# Designing a minibinder against an EndoU-like nuclease domain

The target was a Phage-Barnase-EndoU-ColicinE5/D-RelE like nuclease 3 domain-containing protein from Hyphomicrobiales.

Target sequence: MTDQKFRPLTLGQLPVEALKQFGLELTAGHVAFTIPAQKHAFERHPDTYMSCLPFLSQTVTEPTHVGQSPNHTDGGFELVREVTDSGLIVLVAVLIKPTKKGIYLVKSTYPIDYNKLENRVRRGHLVPVQ

Starting binder: MSYEEILEEIRRLFEYAKRIPSNEENEEEKRDALMTVIFRLYDLFEDMYEDGLVDYESYKKADEAYIAVIYDELMAIEILIEKAERLLEILQ

Computed backbone of the complex, before any changes:
Amino acid sequence: MTDQKFRPLTLGQLPVEALKQFGLELTAGHVAFTIPAQKHAFERHPDTYMSCLPFLSQTVTEPTHVGQSPNHTDGGFELVREVTDSGLIVLVAVLIKPTKKGIYLVKSTYPIDYNKLENRVRRGHLVPVQ
Amino acid sequence: MSYEEILEEIRRLFEYAKRIPSNEENEEEKRDALMTVIFRLYDLFEDMYEDGLVDYESYKKADEAYIAVIYDELMAIEILIEKAERLLEILQ
Repeated sequence: MTDQKFRPLTLGQLPVEALKQFGLELTAGHVAFTIPAQKHAFERHPDTYMSCLPFLSQTVTEPTHVGQSPNHTDGGFELVREVTDSGLIVLVAVLIKPTKKGIYLVKSTYPIDYNKLENRVRRGHLVPVQ
Repeated sequence: MSYEEILEEIRRLFEYAKRIPSNEENEEEKRDALMTVIFRLYDLFEDMYEDGLVDYESYKKADEAYIAVIYDELMAIEILIEKAERLLEILQ
């Protein structure tokens, strides 16, 4: 923790058109990554957090897949990006209820492997964005 | 580490966090320690739920506590303590 500094991050506009392809019609707003959520993500996934960090904004604004976990449909949604030429697949889980100012908050972020992505797509829990 | 060992470490952290003075100079440190207790409880509940050791309702309570902390990074110290106590009671 001594070298890791956290500050509030704004990751960009919620991809409302992509989420509509999955069947979620949400109001427009920015996605933010609060200091507590960043600390938790780093502590939970210390080996991979720094690898995901450069791609969080791209994952939020230009996801390759969107969806929801079937166990948490009332809590949030997932934005996923297959990062070209790296083999990295970044997942950003976002809480579905925005703040009073219309800002959506990141719940968690971590990488997933291709098998998990493929299974989620096959089951309809994630859909490709087009 | 076993779940019992993880839980004991969480209890020690919680007792330490409660002993941090409740004053203006130490408020940020105390809040940060209590939030860490809740994060580690959430992780423990999630892992135990995946292993079938707690039910979905218990996991949901830990999830709701974590979400509440994310929504309010300046949550009152007494509320953080209450949330941690309620989660710890489930694991007794």

Every structure and every effect on binding described here was predicted by computer rather than measured.

## The aromatic residues and the end of helix 3

The first mutant was F39K+Y66L. The binder's Phe39, in helix 2, lay against the target's Pro36 and His40, while its Tyr66, in helix 3, packed against and hydrogen-bonded to target His40 and the Lys107 backbone. The model suggested that these swaps left affinity far lower than in the starting design, the initial template. No reliable pose emerged, perhaps because both rings had helped enclose His40.

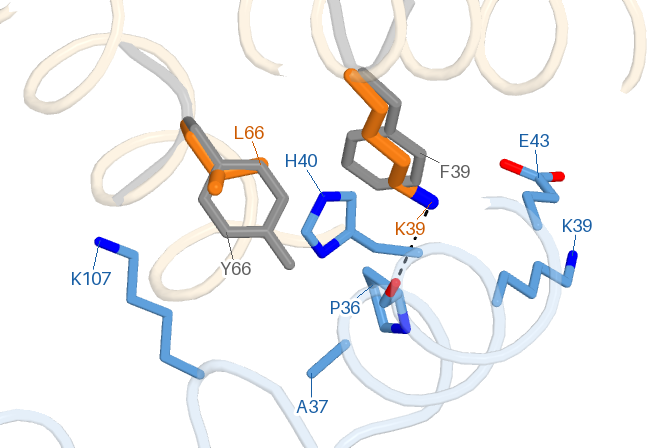
F39K+Y66L near target Pro36, His40 and Lys107, with old side chains gray, new ones orange and target residues blue. Throughout, dashed lines are the polar contacts of just the one model drawn; some don't hold up in repeat predictions, and the text doesn't count them.

I70W+Y71W changed helix 3 residues that both touched the target's Leu95 and Leu105. Ile70 also met target Ala37, and Tyr71 bonded to the Lys97 backbone. Once the tryptophans were introduced, the predicted interaction weakened sharply. The binder could not be placed with confidence, possibly because the rings were too bulky.

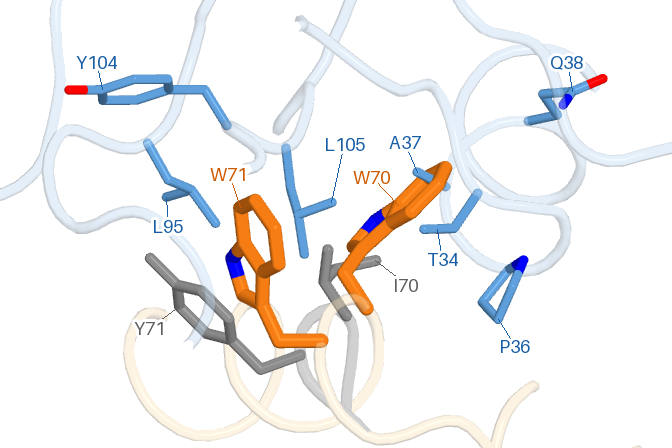
I70W+Y71W overlaid on the template's pose, near target Ala37, Leu95 and Leu105.

Y71R changed only the binder's Tyr71, with its contacts to target Leu95, Lys97 and Leu105. Computationally, this mutant bound far better and became the template. Arg71 hydrogen-bonded to the backbone of target Lys97 and Pro98 and lay along Thr99 and Leu105. Its long, flexible side chain, tipped with hydrogen-bond donors, probably suited that loop's carbonyls.

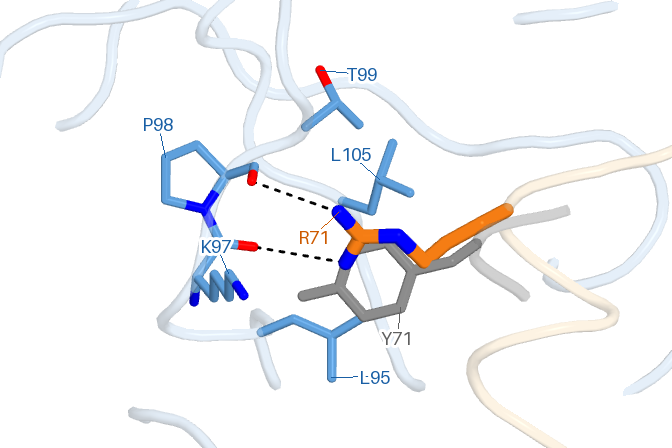
Y71R beside target Lys97, Pro98, Thr99 and Leu105.

F39H+R71K replaced that arginine together with the binder's Phe39, now resting on target Pro36, Lys39 and His40. The model put affinity lower than before. His39 touched target His40 and bonded to Glu43 but lost Pro36 and Lys39, and binder Lys71 kept only target Leu105. Either swap could have been responsible, but positive charge alone did not reproduce arginine's backbone bonds.

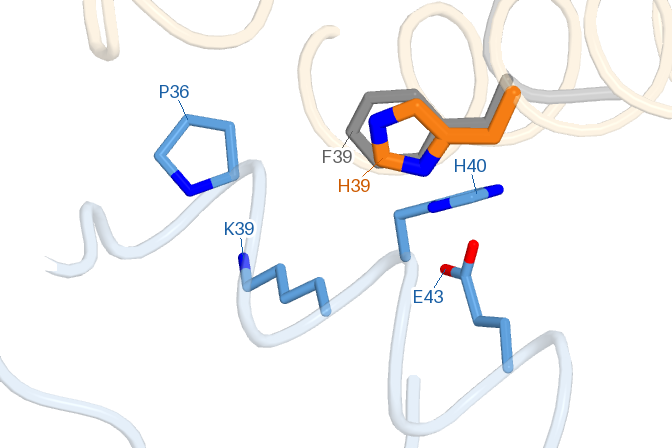
F39H among target Pro36, Lys39, His40 and Glu43.

D63W+Y66F+I70K+R71S ran along helix 3. Asp63 had formed a salt bridge with target Lys107, Tyr66 had engaged His40 and Lys107, Ile70 had met Thr34, Pro36 and Ala37, and Arg71 had held the Lys97 loop. With these swaps, the modelled interaction weakened greatly. There was no dependable pose, and too many contacts were at stake to single out a cause.

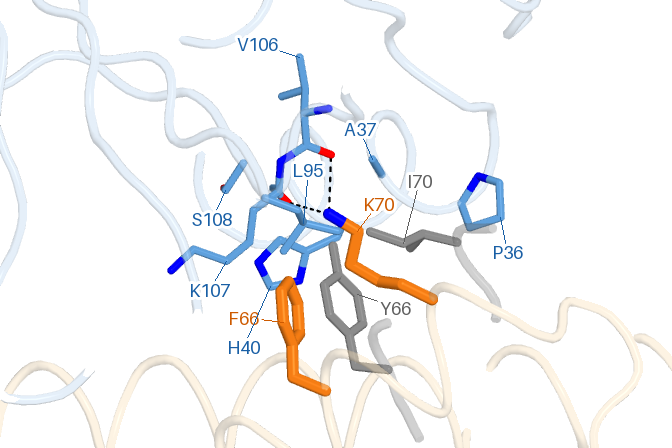
I70K and Y66F near target Pro36, Ala37, His40 and Lys107.

## Around the target's Pro36 and Arg44

M35H+V69I changed Met35 in helix 2, which leaned on the target's Pro36, and Val69 in helix 3, which only grazed it. The computed binding compared favorably with the template's, so both swaps were carried forward. His35 made no lasting contact, while Ile69 settled against the proline. Its extra carbon may have closed a gap, although neither swap was tested alone.

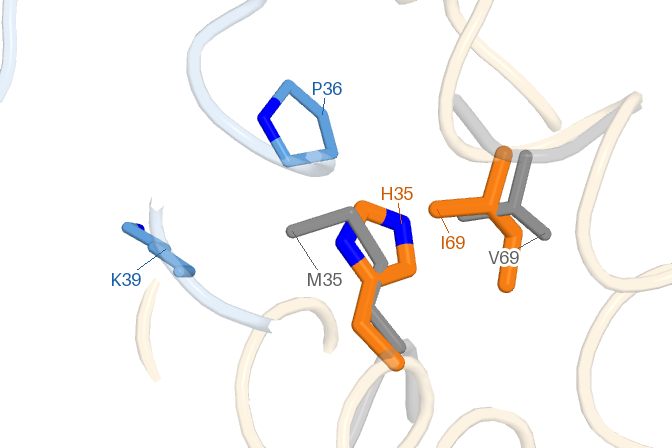
M35H+V69I around target Pro36 and Lys39.

F39Y+D43Y+E46F+Y49F altered helix 2. Phe39 had covered target Pro36 and His40, and Asp43 had bonded to His40 and paired with Arg44. Glu46 had brushed target Arg44 and His72, and Tyr49 had brushed Asn71. The model indicated much lower affinity and gave no trustworthy pose. Trading acids for large rings beside a positive arginine was a plausible cause.

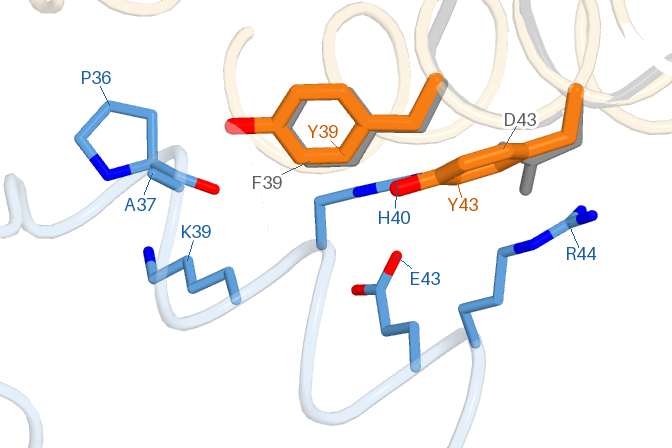
D43Y and F39Y overlaid on the template's pose, near target Pro36, His40 and Arg44.

D47W+I67M+I69Y+I70W replaced binder Asp47, another salt-bridge partner of target Arg44, and the helix 3 isoleucines, which touched target Leu95 (from 67), Pro36 (from 69) and Thr34, Pro36 and Ala37 (from 70). After these swaps, the predicted interaction weakened severely. The pose was uncertain, and either crowding or the lost charge could explain that.

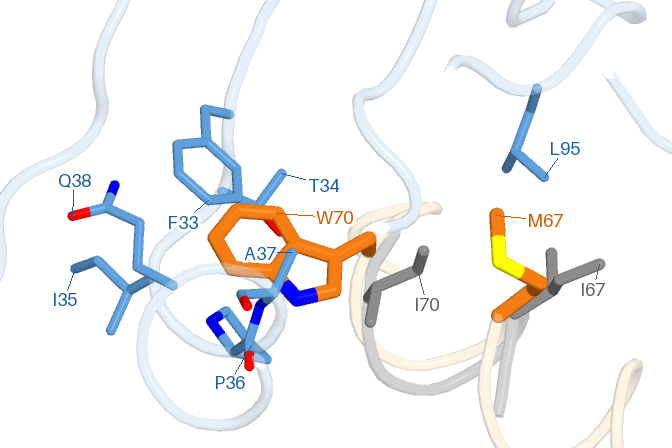
I70W and I67M overlaid on the template's pose, near target Pro36, Ala37 and Leu95.

I6A+T36S+E50D+I70V shortened each side chain it changed. Ile6, in helix 1, had no steady target contact. Thr36 and Glu50, in helix 2, skimmed target Glu43 and His72 respectively, and Ile70 sat against Thr34, Pro36 and Ala37. Computationally, this mutant bound better and became the template. Ala6 stayed out of contact, Ser36 hydrogen-bonded to target Glu43, Asp50 bonded to His72, and Val70 nestled against Ala37 and Leu105. Binder Tyr49 also gained a bond to the target's Asn71 backbone. Shorter side chains may have allowed a closer fit, but no swap could be credited alone.

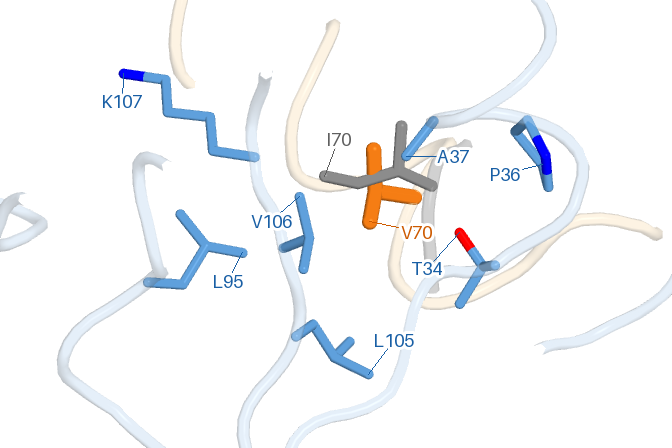
I70V among target Thr34, Pro36, Ala37 and Leu105.

## Facing the target's His40 and the neighboring loop

D32Q+Y66L changed Asp32 in helix 2, salt-bridged to target Lys39, and Tyr66, bonded to target His40 and Lys107. The model suggested reduced affinity. Gln32 offered Lys39 a neutral hydrogen bond, and Leu66 kept the packing without the bonds, so weaker polar contacts were the likely cost. Since Leu66 allowed a pose here, it was probably not solely responsible for the first mutant's result.

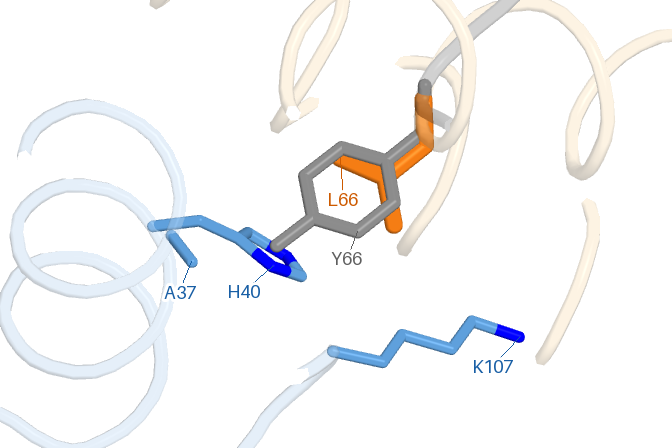
Y66L near target Ala37, His40 and Lys107.

E73I replaced a binder loop residue that rested on the target's Pro36. Once isoleucine was introduced, the predicted interaction weakened drastically, and no convincing pose remained. The old contact did not explain so large an effect, though a branched hydrophobic residue might have suited the loop poorly.

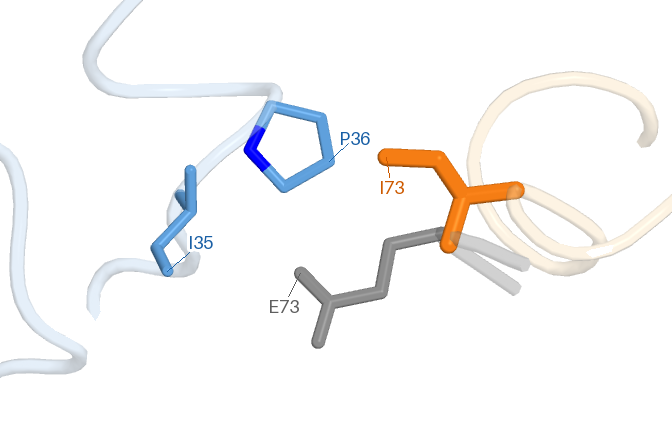
E73I overlaid on the template's pose, beside target Ile35 and Pro36.

Y66Q+I67F changed the binder's Tyr66, set against target His40 and Lys107, and Ile67, set against Leu95. In the calculation, this mutant bound far less favorably than the template and lacked a reliable pose. Glutamine may not have replaced the ring's broad surface, or phenylalanine may have crowded Leu95.

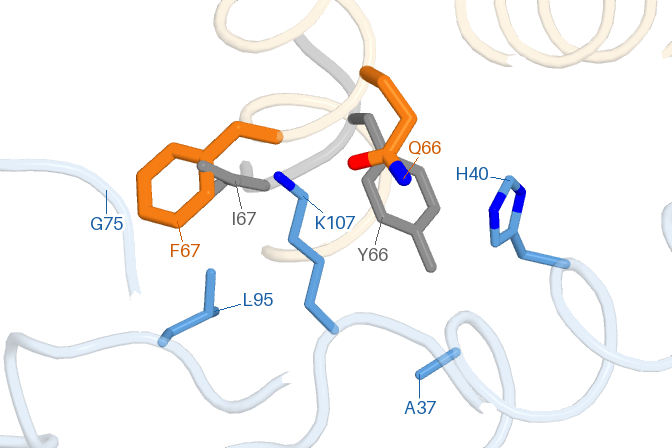
Y66Q+I67F near target His40, Leu95 and Lys107.

F39G+Y56K removed the Phe39 ring from target Pro36, Lys39 and His40 and replaced Tyr56, in helix 3, which bonded to target Asp74. The model placed affinity below the template's. Gly39 bonded to His40 through its backbone, and Lys56 hardly reached Asp74 despite their opposite charges. Binder Arg40 gained a salt bridge to target Glu43, but binder Tyr42 and Ile69 lost their packing, suggesting a less snug fit.

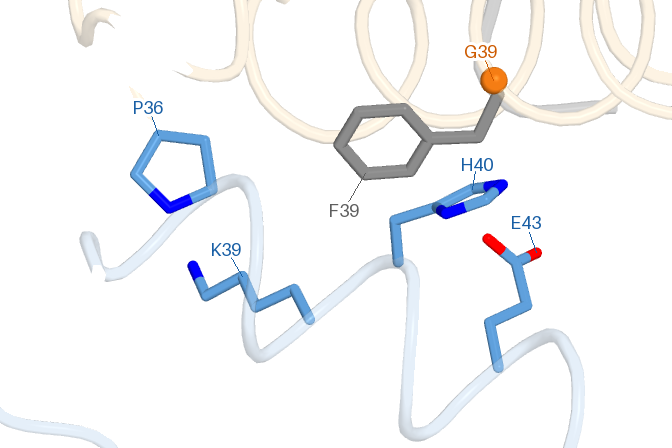
F39G near target Pro36, Lys39 and His40.

Y56L+R71N changed the binder residues that hydrogen-bonded to target Asp74 and the Lys97 backbone, respectively. With the pair in place, the modelled interaction weakened greatly. Leu56 made no steady contact, and Asn71 only skimmed target Thr99 and Leu105. Leucine had no donor to offer, and asparagine was probably too short.

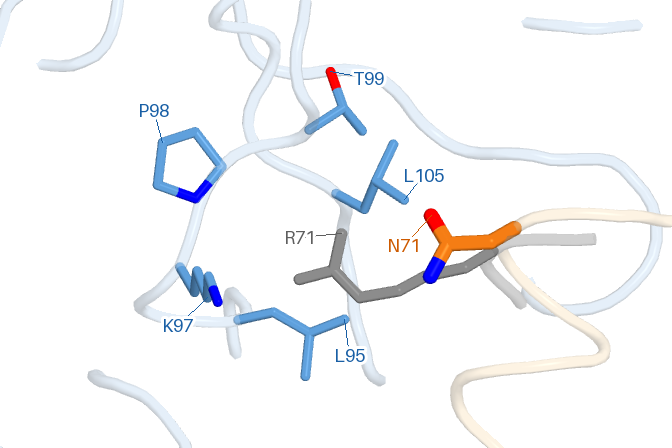
R71N beside target Lys97, Thr99 and Leu105.

## The acids of helix 2 and their surroundings

D43Q changed only the binder's Asp43, which hydrogen-bonded to target His40 and formed a salt bridge with Arg44. Computationally, the mutant bound far worse than the template. Gln43 still leaned on Arg44 but made neither polar contact, and binder Tyr49, Asp50 and Tyr66 each lost a hydrogen bond too. The short, charged side chain apparently organized a wider network.

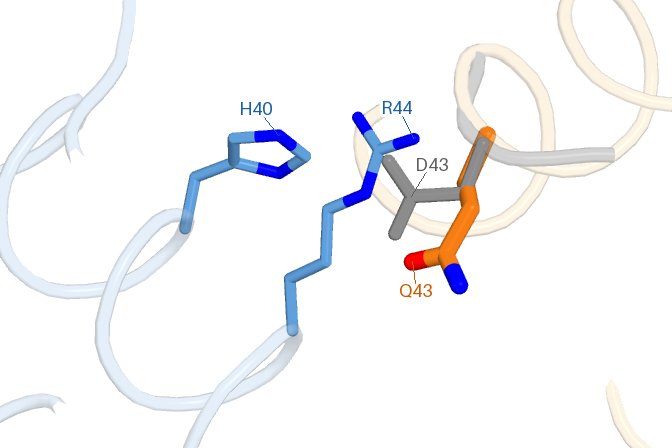
D43Q beside target His40 and Arg44.

R71L+E73S replaced the binder's Arg71, bonded to the target's Lys97 backbone, and Glu73, resting on Pro36. The model suggested a drop in affinity. Leu71 merely grazed target Leu105, and binder Val70 left target Ala37, although binder Lys60 gained a salt bridge to target Asp74. Ser73 kept the proline contact, making the lost arginine bond the likelier cause.

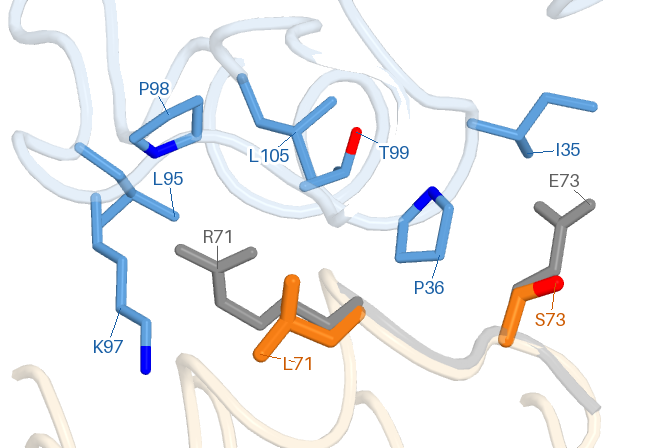
R71L+E73S near target Pro36, Lys97 and Leu105.

E46I+R71A changed the binder's Glu46, now lying against target His72, along with Arg71 and its bond to Lys97. Once these were introduced, the predicted interaction weakened substantially. Ile46 scarcely met His72, Ala71 scarcely met target Leu105, and binder Tyr49 lost its bond. Both new side chains probably lacked the necessary reach.

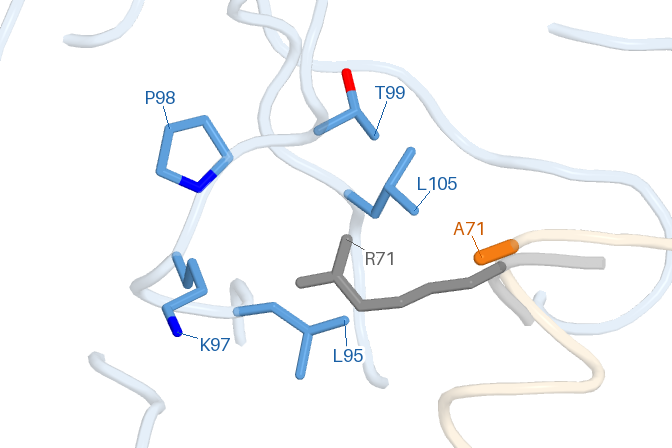
R71A beside target Lys97, Thr99 and Leu105.

F39L+E46K changed Phe39, on target Pro36, Lys39 and His40, and Glu46, on target His72. The computed binding compared very unfavorably with the template's. Leu39 lost the proline, Lys46 made no stable contact, and binder Ser36, Tyr49 and Asp50 lost their hydrogen bonds. Since a mutant with glycine at 39 had suffered less, suspicion fell on the charge reversal near target Arg44.

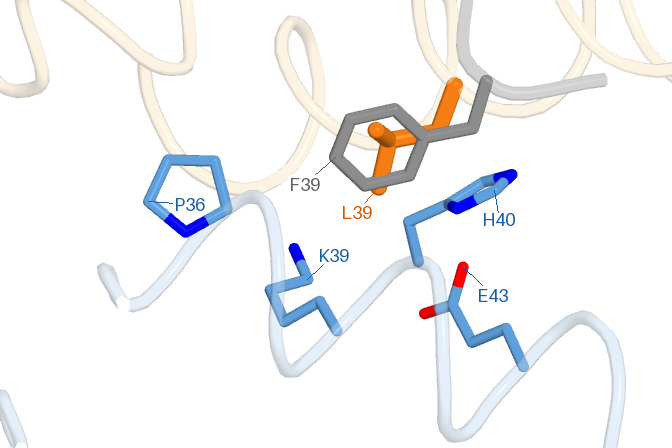
F39L among target Pro36, Lys39 and His40.

F39G+D50F+D51N+S58A changed the same Phe39, the Asp50 that bonded to target His72, and binder Asp51 and Ser58, neither in steady contact. The model suggested lower affinity than before. Gly39 hardly touched target His40, Phe50 lay on target Asn71 in place of the His72 bond, and Asn51 and Ala58 remained uninvolved. The new packing presumably did not repay the lost ring and bond.

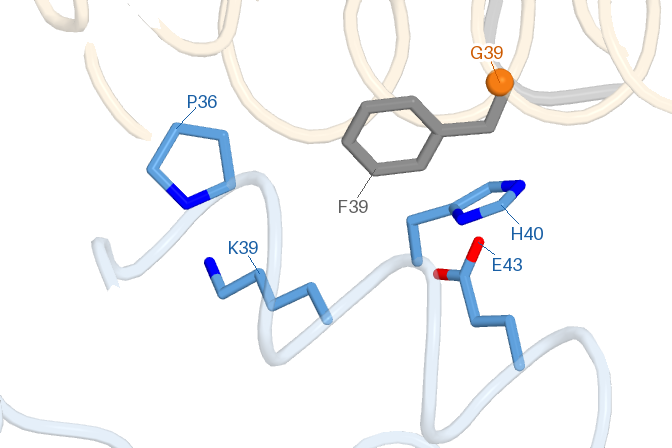
F39G near target Pro36, Lys39, His40 and Glu43.

## What this target asks of a binder

The best design combined Y71R, M35H+V69I and I6A+T36S+E50D+I70V. It had a confidently modelled interface and was predicted to bind far better than the start.

Final binder: MSYEEALEEIRRLFEYAKRIPSNEENEEEKRDALHSVIFRLYDLFEDMYDDGLVDYESYKKADEAYIAIVRDELMAIEILIEKAERLLEILQ

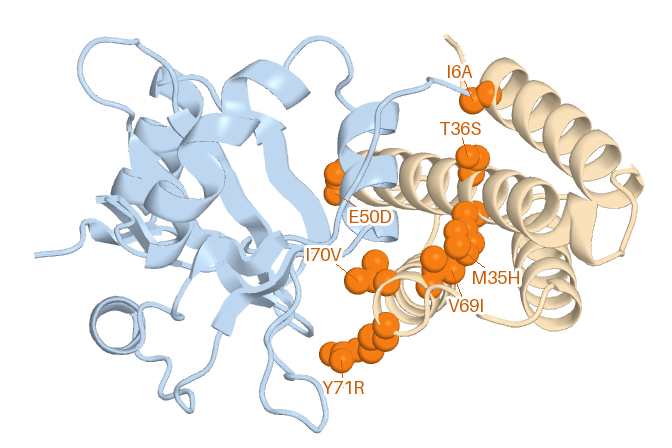
The final complex, with the target pale blue, the binder pale orange and side chains that differ from the start as orange spheres.

The predictions favored two binder residues most clearly, because single swaps isolated them: Arg71, reaching the backbone of the target's Lys97 loop, and Asp43, engaging target His40 and Arg44.

Evidence from combined swaps favored aromatic Phe39 and Tyr66 around target His40, and modest aliphatic side chains at 67, 69 and 70 against target Leu95, Pro36, Ala37 and Leu105. It also supported acids at 32, 47 and 63, facing target Lys39, Arg44 and Lys107, and Glu46 and Asp50 beside target His72. Hydrogen-bond donors at 36, 49 and 56 met target Glu43, Asn71 and Asp74.

The predictions argued against isoleucine at 73, tryptophan or lysine at 70, shorter replacements for Arg71, and neutralizing or reversing the acids that faced the target's basic residues and histidines.